A histidine at the end of a helix, just ahead of a loop bearing a leucine and an arginine, is the landmark of this site. The target is a beta-ketoacyl synthase N-terminal domain-containing protein from Streptomycetaceae, and the binder is a nanobody, numbered sequentially along its chain. All structures are predicted, and the outcomes come from scoring their interfaces, not from measurement.

Target sequence: MTPHLPTPDAPPDRATVAEPYLLAHGRWTADGDGPPPAVAGFTGSPFNPSIALAAERCLRQHLRGPLADDGPVVAVVLVSVTGDLDTDRVVAEALDTGRRVPPLLFFQSNPNAVLGHIAARWKLRGPVISLGAGHGAPSATAAALLDDGEAELVLLLTAEPGVSTASLYTHAHPENGTAFS

Starting nanobody, which has no reliably modelled binding position: QVQLVESGGGLVQAGDSLRLACAASGITVGSLSVGWFRQAPGKEREYIARIYGYTSSTYYADSVKGRYTISRDNAKNTAYLQMNSLKPEDTANYYCAADKYYWSLRRPGDYDYWGQGTQVTVSS

Predicted structure:
Amino acid sequence: MTPHLPTPDAPPDRATVAEPYLLAHGRWTADGDGPPPAVAGFTGSPFNPSIALAAERCLRQHLRGPLADDGPVVAVVLVSVTGDLDTDRVVAEALDTGRRVPPLLFFQSNPNAVLGHIAARWKLRGPVISLGAGHGAPSATAAALLDDGEAELVLLLTAEPGVSTASLYTHAHPENGTAFS
Amino acid sequence: QVQLVESGGGLVQAGDSLRLACAASGITVGSLSVGWFRQAPGKEREYIARIYGYTSSTYYADSVKGRYTISRDNAKNTAYLQMNSLKPEDTANYYCAADKYYWSLRRPGDYDYWGQGTQVTVSS
């Protein structure tokens, strides 16, 4: 099911309905990069560390350090259909064998946990949202957040087995000089 | 190679308006975060306004909030500071500064590029 997001009320010119402007892109691939660097609090799976690496690679193209309190509002959105399969497997095995699930694995199975890490590192003040299956194109989610004014930038993260990506979006408006059909 | 040149300063009376311009060359102004600073005689440079590159996210110091507006015009490769309801306390040398990155951008040392300044004098 696709989330409902407000759209502008004015009748659109078909060519000008808001596509967000892509400022930067980062990615991690298992085949190309190998294991991502460890992130404290996230063990036993590359899922969360790979998301953090993709985000780092993306954000460093436009952020030199943490934002000031008066900086742009940046939403963080994660889209993952599969989720963290490696952690899920470890939890399922522990339950099947009657073993206790380590408390750390419950923490890292929270879909917002690594997003909180990324937001804290860069002082990103916008909404933090995690989405699964049933949405349209990930860039459409970013566009909706920008259009309704909840964010001035959107860090859109995708994560599937072996691939994590990060894309930084802003409004497609004349000040950027690139948003014309 | 990036250069910034301010213009639009002058002598005005309290209550008047002025628009300062910061013309950029060597890079597209739309990709720059632009800050405005001012320096009254014998004082340190005061951070007064900023607009981030690629966005319309802005900041204004409390002393100018509601009276000043920062903007940019990509077609002219120029950033602007519109100053309304000017007061004698606004008398200063005004500087534009720019940086290619988002970060703190609250202090003069945070900016890589600087204009030479334009004087604004507000008489009572």

The first trial, Gly30Phe in CDR1, outperforms the start in silico and becomes the baseline. A defined complex appears, with the new ring against the target's His173 and Pro174. It probably offers a nonpolar anchor that glycine cannot.

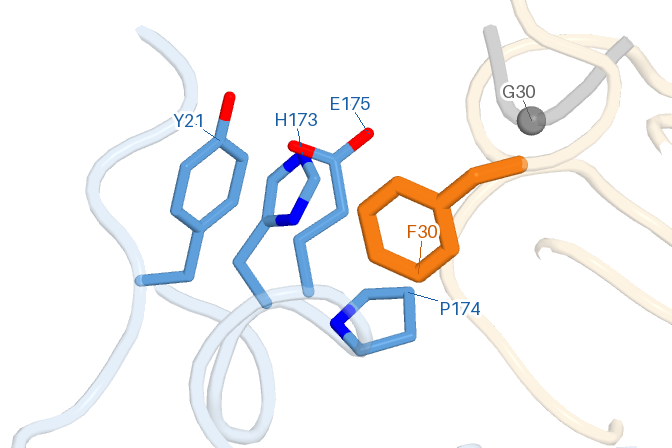
Gly30Phe near Tyr21, His173 and Pro174, with the old side chain gray, the new one orange and target residues blue. These views use one predicted model apiece and draw its polar contacts as dashes; only those that persist from model to model count as bonds in the text.

Tyr52His in CDR2 ranks far lower and is discarded. The tyrosine lies over the target's Gly71 and Pro72, whereas the histidine variant yields no dependable complex. A smaller, more polar ring may cover this loop poorly.

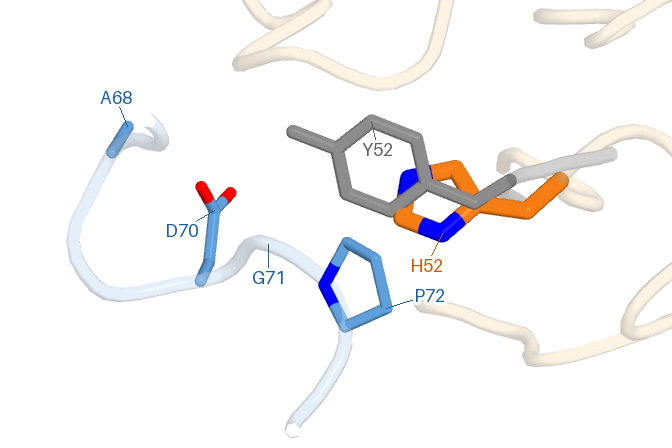
Tyr52His near the target's Asp70, Gly71 and Pro72.

With Tyr54Gly + Trp103Ser, predicted affinity rises, and both substitutions are kept. In CDR2, position 54 gives up packing on the target's Tyr21, Leu23 and His62 but retains its backbone hydrogen bond to Thr170. In CDR3, position 103 leaves the target's Arg64, as does the backbone of Tyr102. Meanwhile the binder's Lys100 gains a backbone hydrogen bond to His62, and Tyr101 meets Leu63. Shedding bulk may let CDR3 settle differently, though neither substitution can be credited alone.

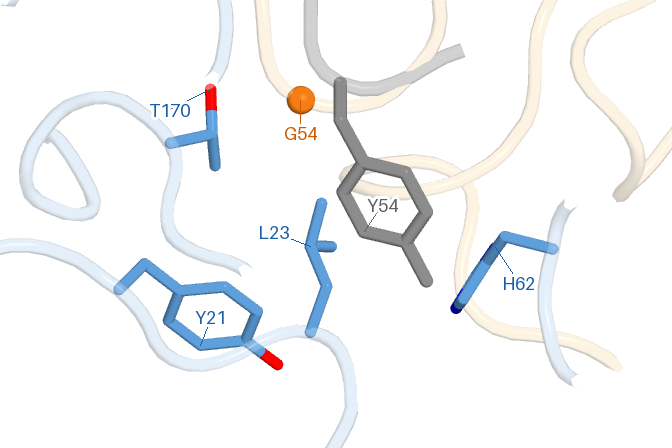
Tyr54Gly near the target's Tyr21, Leu23, His62 and Thr170.

Tyr102Arg in CDR3 underperforms badly in silico and is dropped. The baseline tyrosine makes a backbone-to-backbone hydrogen bond with the target's His62 and nestles among His62, Leu63, Leu67, Pro72 and Leu153. Arginine leaves no credible pose, presumably because this largely nonpolar patch accommodates charge poorly.

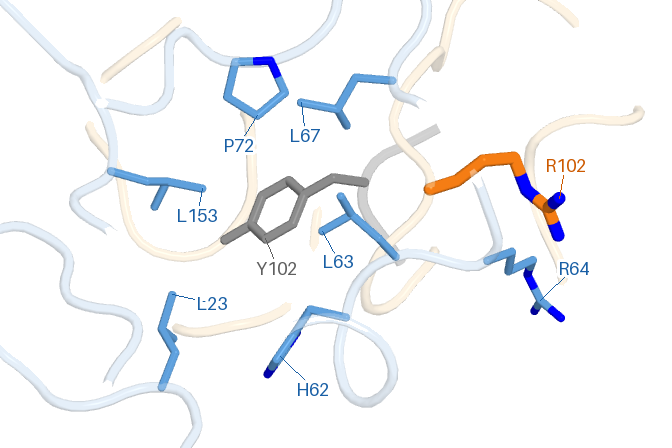
Tyr102Arg, overlaid on the earlier pose, with the target's His62, Leu63, Leu67, Pro72 and Leu153.

Ser31Lys + Asp99Pro ranks lower, so the baseline stands. The nanobody sits differently: CDR1 position 31, previously unengaged, now touches the target's His171 and Asp147 and hydrogen bonds to the latter's backbone. CDR3 position 99 exchanges a salt bridge with Arg64 for a graze of His173. The shifted pose prevents blaming either substitution.

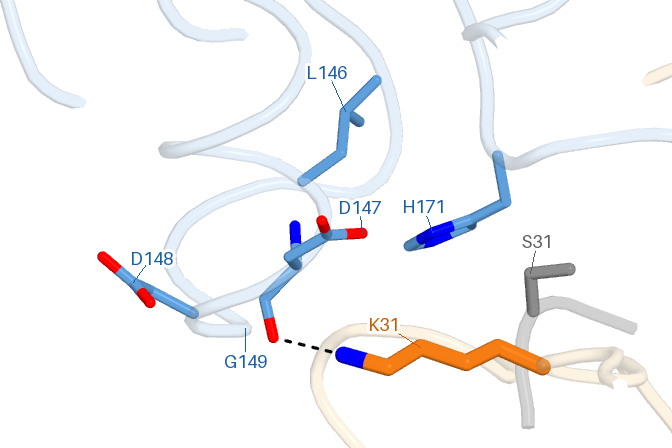
Ser31Lys near the target's Asp147 and His171, with the old binder overlaid on the new pose.

Predicted affinity falls sharply for Phe30Asn + Ser57Gly + Tyr102Arg + Arg106Ser, which is rejected. No reliable complex remains. The set removes two aromatic contacts, the hydrogen bond from Ser57 to the target's Glu152, and the salt bridge from Arg106 to its Asp70. Since Tyr102Arg alone loses the pose, we learn little about the others.

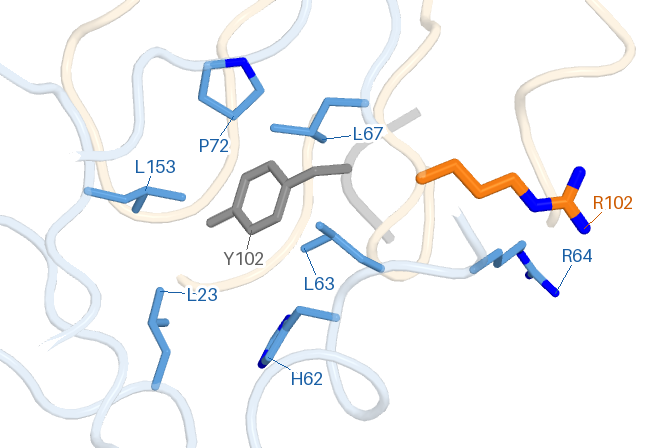
Tyr102Arg, overlaid on the earlier pose, among the target's Leu23, His62, Leu63 and Leu153.

Tyr102Thr underperforms the baseline in silico and is not kept. Threonine preserves the backbone pairing with the target's His62, adds a hydrogen bond to it, and still touches Leu63 and Pro72, but no longer reaches Leu67 or Leu153. The binder's Gly53 gains a backbone bond to His62 while Lys100 loses its own. Together with the arginine result, this suggests the patch prefers a large, uncharged side chain.

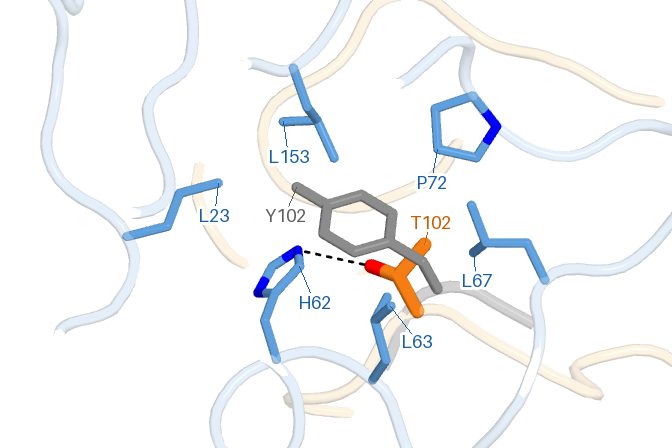
Tyr102Thr with the target's His62, Leu63, Leu67, Pro72 and Leu153.

Arg50Thr in CDR2 ranks about level, and the baseline keeps arginine. That side chain only brushes the target's Asp70. Threonine makes no lasting contact, and the binder's Tyr59 meets Asp70 instead, so little appears to be at stake here.

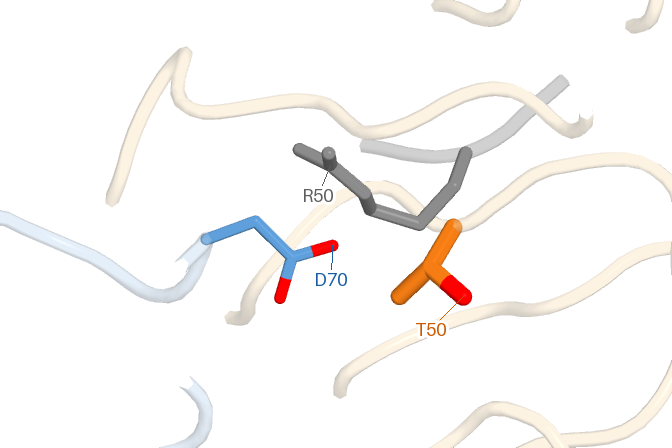
Arg50Thr beside the target's Asp70.

Ser57Met + Tyr102Thr + Ser104Arg + Arg106Lys ranks much lower and is set aside. The model cannot place this variant with confidence. Tyr102Thr alone retains a pose, so the other substitutions probably add damage, perhaps by removing the serine hydroxyl that bonds to the target's Glu152 or altering the salt bridge to Asp70.

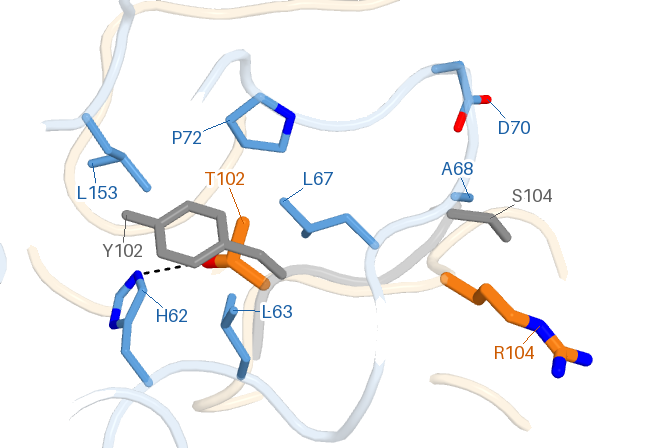
Tyr102Thr and Ser104Arg near the target's His62, Ala68, Asp70 and Pro72.

For Phe30Leu + Arg50Tyr + Tyr52Leu + Thr55Asn, predicted affinity drops steeply, and the baseline is unchanged. The pose becomes uncertain. Leucines replace the rings lying on the target's His173 and Pro174 and on its Asp70 to Pro72 loop, and the threonine against Leu153 also goes. Flat rings may suit these surfaces better, but nothing is isolated.

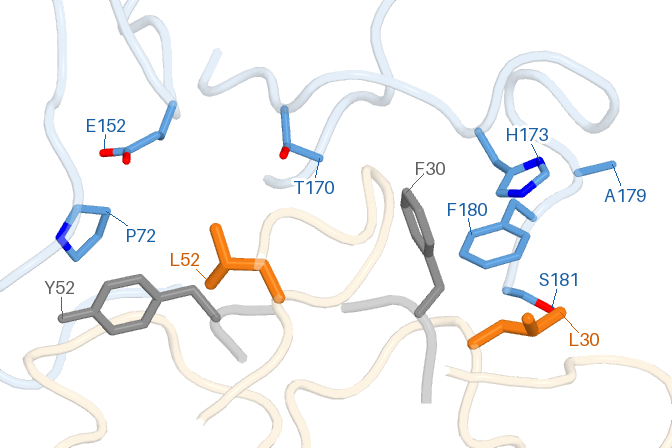
Phe30Leu and Tyr52Leu with the target's Pro72, Glu152, Thr170 and His173.

Phe30Glu + Tyr52Phe + Gly54Ala + Asp112Ser falls far behind in silico and is also dropped. Again no dependable complex forms. A charge replaces the CDR1 ring, position 52 loses its hydroxyl, position 54 gains a methyl group, and CDR3 loses the salt bridge from Asp112 to the target's Arg64. Any of these could contribute.

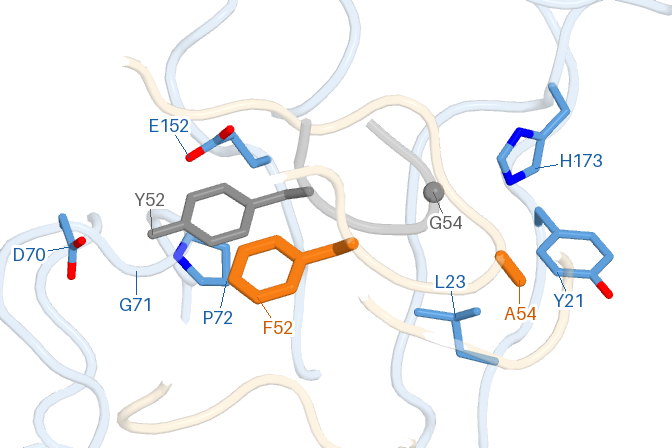
Tyr52Phe and Gly54Ala near the target's Tyr21, Pro72, Glu152 and His173.

Gly54Asp ranks far below the baseline and is discarded. Glycine bonds through its backbone to the target's Thr170, while aspartate gives no trustworthy pose. Tyrosine was accommodated here earlier, so size alone is an unlikely cause. Negative charge on a loop that approaches the target's Glu152 is more plausible.

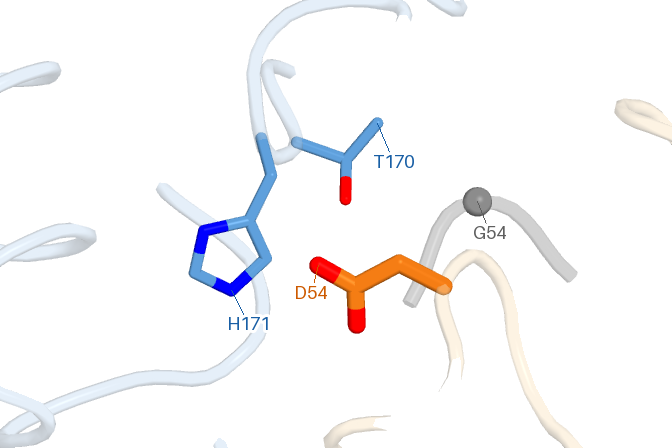
Gly54Asp, overlaid on the earlier pose, beside the target's Thr170 and His171.

Predicted affinity falls with Ser57Phe + Ser104Pro, and the pair is rejected. Phenylalanine rests on the target's Glu152 without serine's hydrogen bond, and proline loses a faint contact with Ala68. The binder's Tyr101 and Tyr102 pick up Gln61 and Leu23, respectively. The lost hydrogen bond may be the cost, though proline could also strain CDR3.

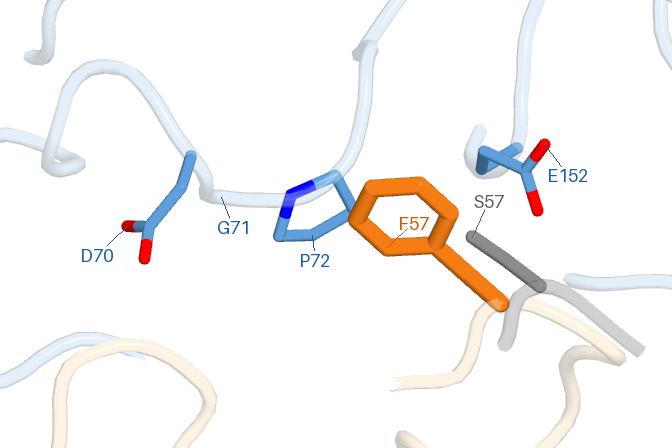
Ser57Phe near the target's Asp70, Pro72 and Glu152.

Asp99Thr outperforms the baseline by a wide margin in silico and replaces it. The salt bridge to the target's Arg64 dwindles to a light touch. However, the binder's Gly54 now pairs backbones with His171, Lys100 leans on His62, and Tyr102 reaches Leu23. With the binder's Asp112 also available to Arg64, the bridge may be expendable, and releasing it may let the loops seat better.

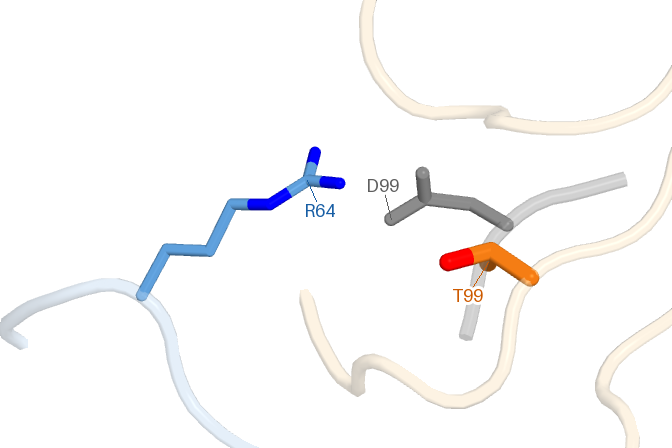
Asp99Thr beside the target's Arg64.

Thr55Ser in CDR2 ranks higher and is carried forward. Both residues skim the target's Thr170 and His171, and serine no longer grazes Glu152. The binder's Tyr101 gains Gln61, while Gly54 loses its bond to His171 and Tyr102 its packing on His62. These contacts do not clearly explain the gain.

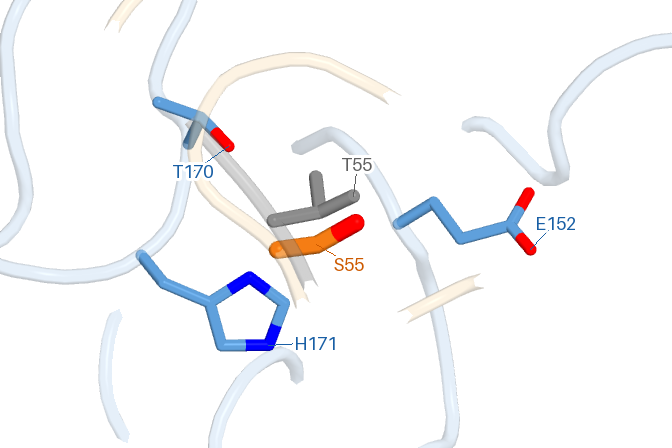
Thr55Ser with the target's Glu152, Thr170 and His171.

With Ser31Thr + Ser33Asn + Gly53Tyr + Ser55Thr, predicted affinity rises, giving a new baseline. Where glycine only skimmed the target's Thr170, Tyr53 spreads across Tyr21, Thr170, His173 and Asn176, hydrogen bonding to the last. Position 31 stays on Tyr21, position 33 remains unengaged, and the restored Thr55 lies against Glu152. The binder's Gly54 gains a backbone bond to His173, while Phe30 leaves Tyr21, His173 and Pro174. Tyr53 seems to inherit the aromatic role of Phe30, although its contribution is not isolated.

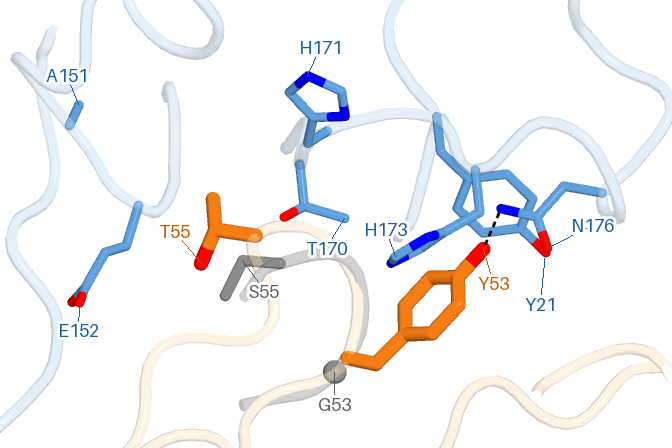
Gly53Tyr and Ser55Thr with the target's Tyr21, Glu152, Thr170, His173 and Asn176.

This design is the best overall, ranking far above the start with a confidently predicted interface. It carries Gly30Phe + Ser31Thr + Ser33Asn + Gly53Tyr + Tyr54Gly + Asp99Thr + Trp103Ser.

Final nanobody: QVQLVESGGGLVQAGDSLRLACAASGITVFTLNVGWFRQAPGKEREYIARIYYGTSSTYYADSVKGRYTISRDNAKNTAYLQMNSLKPEDTANYYCAATKYYSSLRRPGDYDYWGQGTQVTVSS

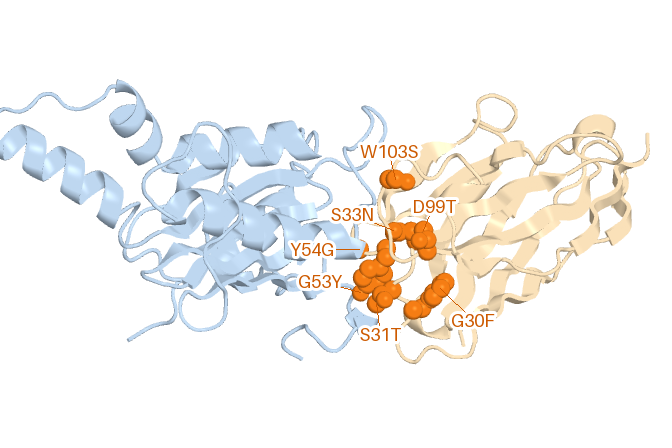
The final complex, with the target pale blue, the binder pale orange and side chains that differ from the start as orange spheres.

The predictions favor aromatic rings on three target surfaces: binder Tyr102 against Leu23, Pro72 and Leu153, its backbone paired with His62; Tyr52 over Pro72; and a ring by Tyr21 and His173, supplied first by Phe30 and finally by Tyr53. The binder's Lys100 and Tyr101 cover the helix end around His62. Polar contacts complete the modelled interface, with binder Ser57 bonding to Glu152, Gly54 and Ser56 to His173, Arg106 pairing with Asp70, and Asp112 with Arg64.

They also favor glycine at binder position 54 and threonine over aspartate at 99, despite the salt bridge sacrificed. They weigh against arginine or threonine at 102, histidine at 52 and aspartate at 54 and, less certainly, against giving up the small hydroxyl side chain at 57.